Client: Which surface does my minibinder cover? Its target is a bulb-type lectin domain-containing protein from Kitasatospora.

Target: MNRTTRRITQAVIAGSMAAVSLLTLAGSAAAGSTTELSRGEYLSPPSEVIKRDSSGHMAYSLQMQPDGNLVLYRWENGSRSHACWASGTYWAGDKVFATYQDDGNFVVYLRNGAPKWPAIWASNTVGGAGSNVSINSQGVLYVGLKPITGPC

Starting binder: QALAFDPDGIQTLEELAAAIAGADKADAYRLAERFLEGKSEAELRAIVERIEELVLENADPNSPEGQALLKASYFIKKYLAENYDEFADLFQ

Consultant: It covers a largely nonpolar patch of loops and strand. On binder helix 4, L70, K71 and Y74 gather around target W91, while binder P61, N62 and Q67 follow the target from A119 to A122. All structures and binding effects here are predictions, not experimental findings.

Client: The first candidate carries D60E, Q67E, Y74W and F91W. What do the original residues touch?

Consultant: Binder D60 grazes target N124, Q67 hydrogen-bonds to the backbone of target I120, Y74 rests on target W91, and F91 meets target N112. Predicted binding is far weaker, with no reliable placement on the target. Added charge at 67 or bulk at 74 could be responsible, but the effects cannot be separated. The starting design remains our reference, the best so far.

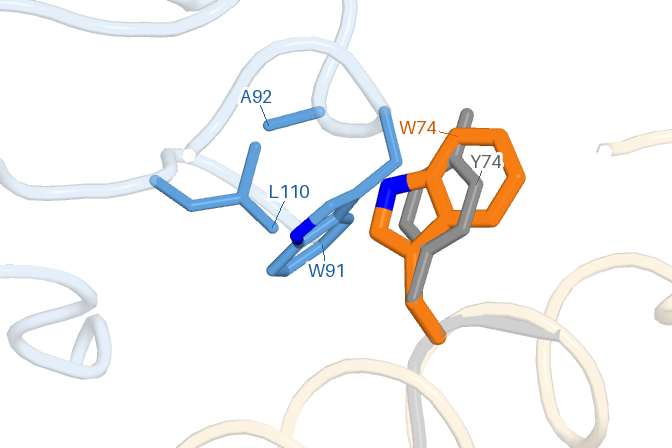
Y74W is overlaid on the earlier pose, with the old side chain gray, the new one orange, and target W91, A92 and L110 blue. Each close-up shows one of several predicted models, with close polar atoms joined by dashes; some don't hold up in repeat predictions, and the text doesn't count them.

Client: What about Y74F, I76L, L90F and F91L?

Consultant: Binder Y74 lies against target W91, and I76, also in helix 4, has no lasting contact. In the binder's tail, L90 brushes target N112 and G113, and F91 leans on that asparagine. The set is predicted to improve binding and becomes the reference. In a shifted pose, F74 reaches target W91, A92 and L110, and binder K71 gains a hydrogen bond to target Y90. Binder L91 keeps the N112 contact, and F90 only grazes it. Losing the hydroxyl at 74 may suit this nonpolar patch, though that replacement is not isolated.

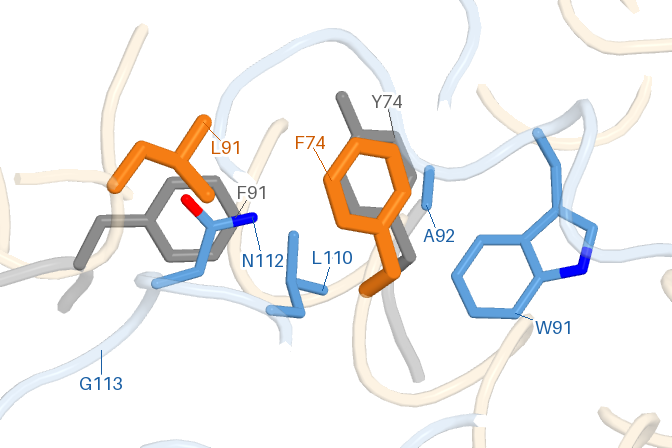
Y74F and F91L appear with target W91, A92, L110, N112 and G113.

Client: How do N62Q and F74Y fare?

Consultant: Binder loop residue N62 touches target W121 and hydrogen-bonds to the A122 backbone, while F74 covers target W91, A92 and L110. This candidate is predicted to bind far more weakly, and its position is uncertain. Since the starting design accommodates tyrosine at 74, I suspect the longer glutamine misplaces its amide, but either replacement could contribute.

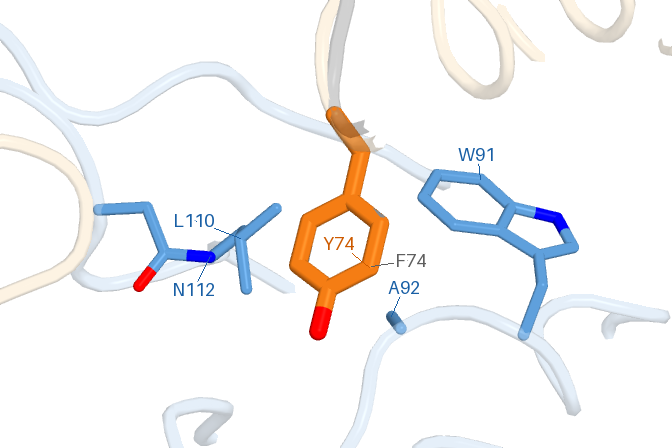
F74Y is superimposed on the earlier pose beside target W91, A92, L110 and N112.

Client: And L69Y alone?

Consultant: Binder L69 sits in helix 4 without a stable target contact. The replacement is computed to be favorable and joins the reference. Tyrosine makes no stable contact either; the binder shifts, and its N62 stops leaning on target W121. The contacts do not explain the gain.

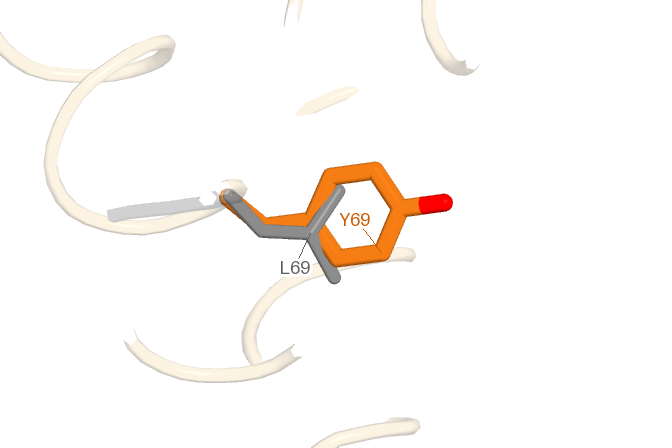
L69Y is shown with the old binder laid onto the new pose.

Client: What happens with A46E and G66A?

Consultant: Neither A46 in binder helix 3 nor G66 in helix 4 consistently touches the target. Predicted binding is stronger, so both replacements carry forward. They also lack steady contacts, but as the pose adjusts, binder D60 hydrogen-bonds to target N124 and P61 reaches target A122, while binder L91 loosens from target N112. Alanine favors helices more than glycine does and may steady helix 4, although the pair shares the credit.

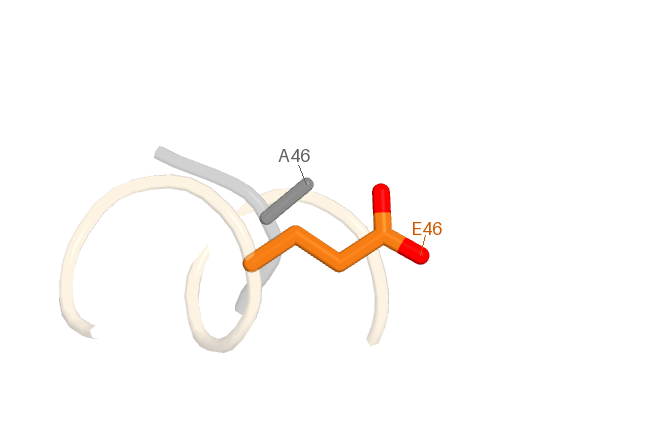
A46E is shown with no target residue close enough to draw.

Client: Does L44F make a difference?

Consultant: Binder L44, in helix 3, has no persistent target contact. Predicted binding is essentially unchanged, and the reference stays. The pose moves, but phenylalanine finds no partner on the target either, which may be why it matters little.

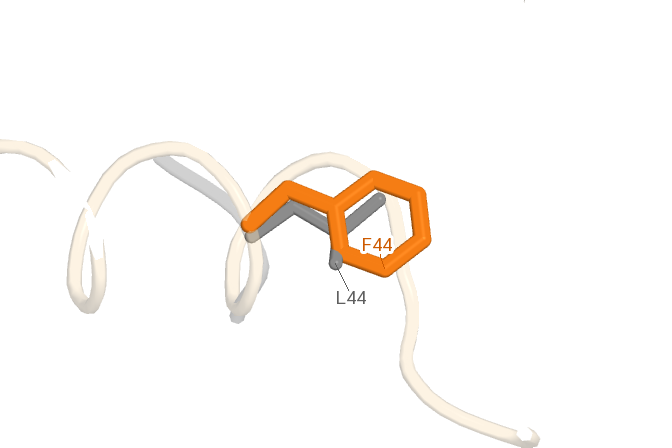
L44F appears with the old binder superimposed on the new pose.

Client: Suppose the replacements are A23M, E52N, V55L and N62W.

Consultant: Binder loop residue A23 skims target Y90. In helix 3, E52 rests against target A114 and P115, while V55 has no steady contact. N62 bonds to the backbone of target A122. The combination is predicted to impair binding severely, leaving no dependable pose. Tryptophan probably cannot reproduce asparagine's compact hydrogen bond, though shortening residue 52 may also cost something.

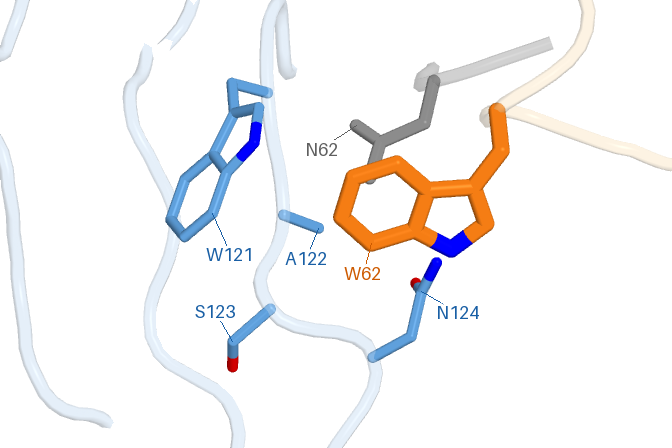
N62W is overlaid on the earlier pose near target W121, A122, S123 and N124.

Client: How about Q67V, L70W, F75L and L91T?

Consultant: Binder Q67 bonds to the backbone of target I120, L70 nestles among target W91, P118 and I120, and F75 also meets that tryptophan. Binder L91 lightly touches target K95 and N112. These replacements are computed to be highly unfavorable, with no trustworthy arrangement of the complex. Valine cannot form the side-chain hydrogen bond, and tryptophan may overfill the space at 70; either could matter.

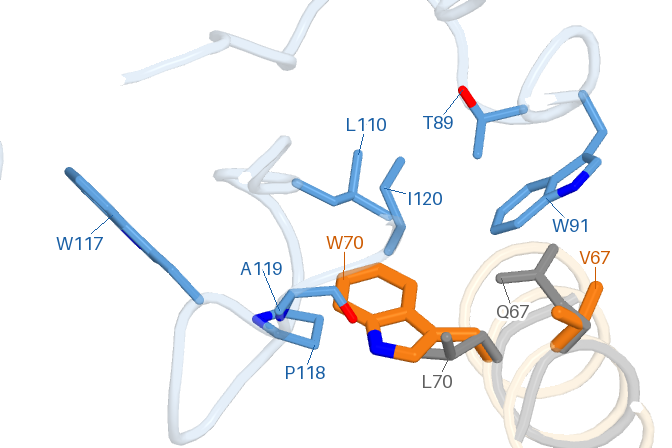
L70W and Q67V are laid onto the earlier pose, with target residues including W91, P118 and I120.

Client: What do L44F, V55I and K77V do together?

Consultant: Binder L44 and V55 lack steady contacts, and K77 in helix 4 just reaches target G113 and A114. This candidate is predicted to bind more tightly and becomes the reference. Now I55 meets target P115 and V77 meets target G113. In the shifted pose, binder S73 hydrogen-bonds to the backbone of target A114, while binder F90 rests on that alanine and forms a backbone-to-backbone hydrogen bond with target G113. Because L44F alone changes little, the likelier explanation is that the branched nonpolar side chains at 55 and 77 fit this target loop.

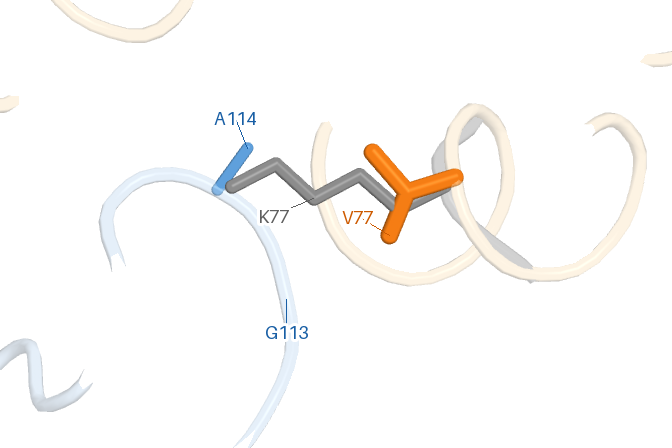
K77V appears beside target G113 and A114, with the old binder laid onto the new pose.

Client: What follows from K25R, Q67N and D85L?

Consultant: K25 in binder helix 2 lies against target W91, Q67 bonds to the backbone of target I120, and loop residue D85 brushes target R7. Predicted binding is much weaker, and no convincing pose emerges. Asparagine keeps the amide but may be too short to reach the backbone; the other replacements cannot be ruled out.

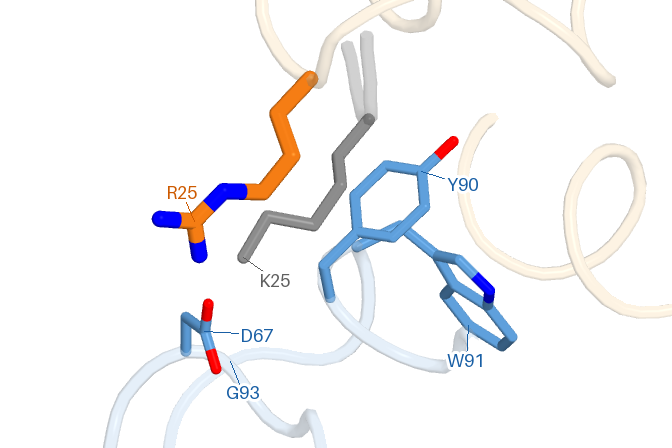
K25R is shown with target D67, Y90, W91 and G93.

Client: And D89E?

Consultant: In the binder's tail, D89 touches target V12 and hydrogen-bonds through its backbone to target K116. The replacement is computed to be about neutral, so the reference keeps D89. The pose shifts, E89 holds no steady contact, and binder L91 loses its backbone hydrogen bond to target N112. That suggests these tail contacts contribute little.

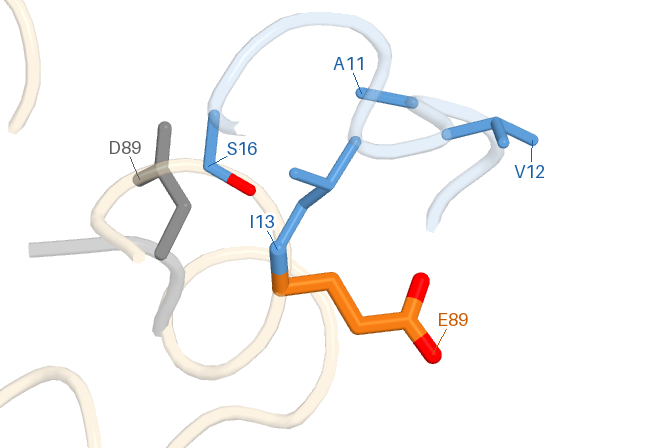
D89E appears with target A11, V12, I13 and S16.

Client: Where do L70I and F74A lead?

Consultant: Binder L70 contacts target W91, P118 and I120, and F74 covers target W91 and A92. The pair is predicted to impair binding greatly, with no reliable placement. Alanine removes the aromatic ring, and isoleucine branches closer to the backbone than leucine, so both may spoil the fit around target W91.

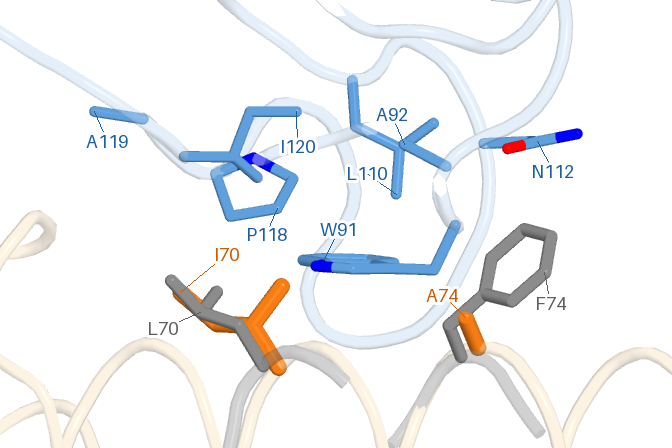
L70I and F74A are overlaid on the earlier pose among target residues including W91, A92, P118 and I120.

Client: What about K25W, E52L, S73Y and Y84W?

Consultant: Binder K25 meets target W91, E52 lies along target A114 and P115, S73 bonds to the backbone of target A114, and loop residue Y84 touches target N2. The candidate is predicted to bind much more weakly, and its pose is unresolved. Tyrosine could crowd the space that serine fills, but this combination cannot single out a cause.

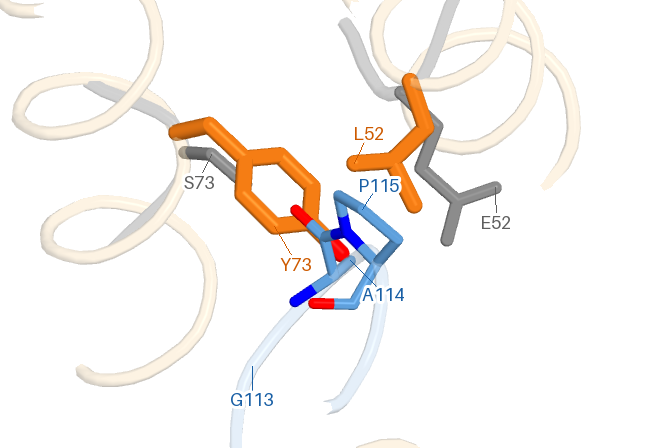
E52L and S73Y are superimposed on the earlier pose beside target G113, A114 and P115.

Client: And E52L by itself?

Consultant: Binder E52 again starts against target A114 and P115. This lone replacement is computed to be strongly unfavorable, with no dependable pose, so it could account for the previous result. Glutamate's reach or charge may be needed here, though its contacts do not reveal which.

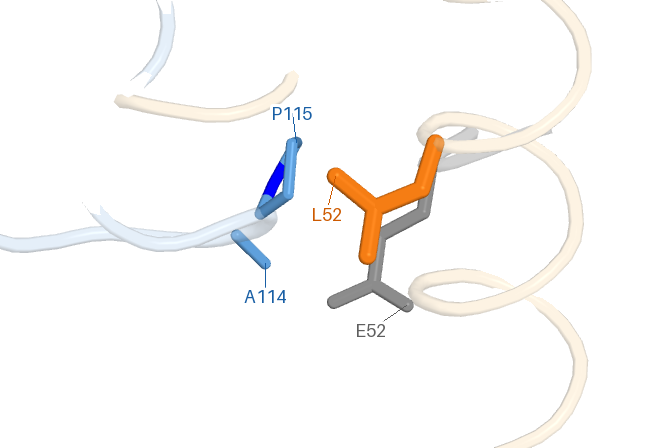
E52L is laid onto the earlier pose next to target A114 and P115.

Client: How does a candidate with L70I, K71D, E86N and A88F compare?

Consultant: Binder L70 sits among target W91, P118 and I120, while K71 hydrogen-bonds to target Y90 and lies against target W91. In the tail, E86 grazes target T5, R6 and R7, and A88 has no regular partner. Predicted binding is far weaker, without a credible pose. Short, negatively charged aspartate is unlikely to do either of lysine's jobs, though L70I is again a suspect.

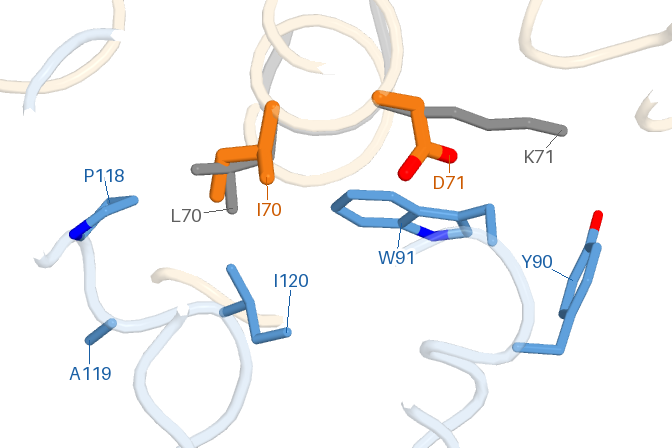
L70I and K71D are overlaid on the earlier pose with target Y90, W91, P118, A119 and I120.

Client: What does K71I do?

Consultant: Binder K71 offers its amino group to target Y90 and its side chain to target W91. The replacement is predicted to impair binding sharply, leaving the placement uncertain. Nonpolar bulk alone seems insufficient: like aspartate, isoleucine lacks lysine's long reach and positively charged, hydrogen-donating tip.

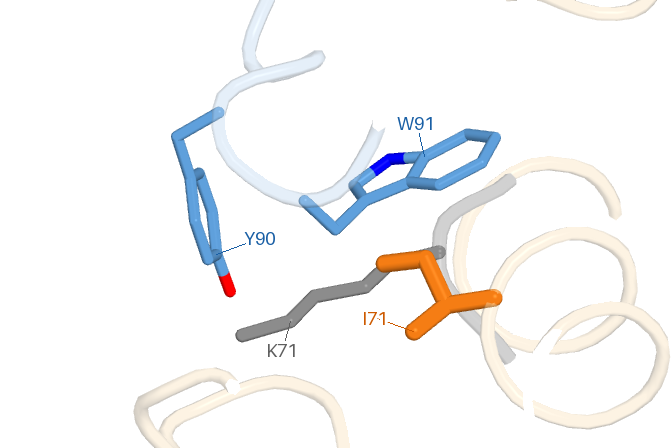
K71I appears beside target Y90 and W91.

Client: Which design comes out best overall?

Consultant: It is the reference carrying L44F, A46E, V55I, G66A, L69Y, Y74F, I76L, K77V, L90F and F91L. Its predicted binding is far stronger than the starting design's, and its interface is confidently modelled.

Final binder: QALAFDPDGIQTLEELAAAIAGADKADAYRLAERFLEGKSEAEFREIVERIEELILENADPNSPEAQAYLKASFFLVKYLAENYDEFADFLQ

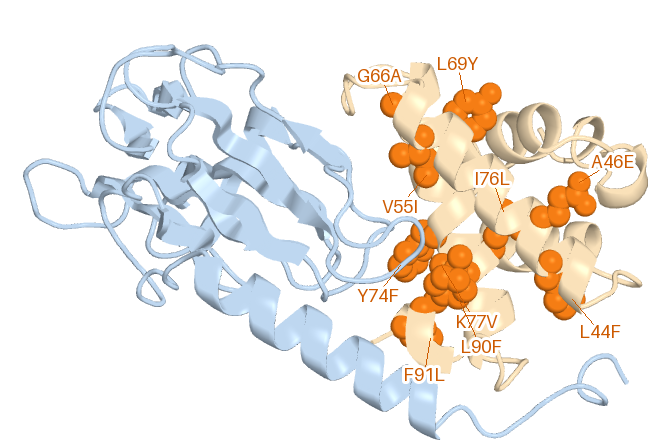
The final complex shows the target in pale blue and the binder in pale orange, with side chains that differ from the start as orange spheres.

Client: So what does this target want from a binder?

Consultant: The predictions favor surrounding target W91 with leucine at binder position 70, phenylalanines at 74 and 75, and lysines at 25 and 71, the latter also bonding to target Y90. Along target A119 to N124, they favor binder P61 for close contact and D60, N62 and Q67 for hydrogen bonds. Against target G113 to P115, they favor binder E52, a small polar S73, and branched nonpolar I55 and V77.

The clearest things to avoid are nonpolar replacements like E52L and K71I, each predicted to weaken binding greatly on its own. Resizing binder residues 62, 67, 70 or 74 also looks risky, though that evidence comes only from combined replacements. Tail position 89 appears more forgiving, and positions without steady target contact, such as 69, can still improve predicted binding.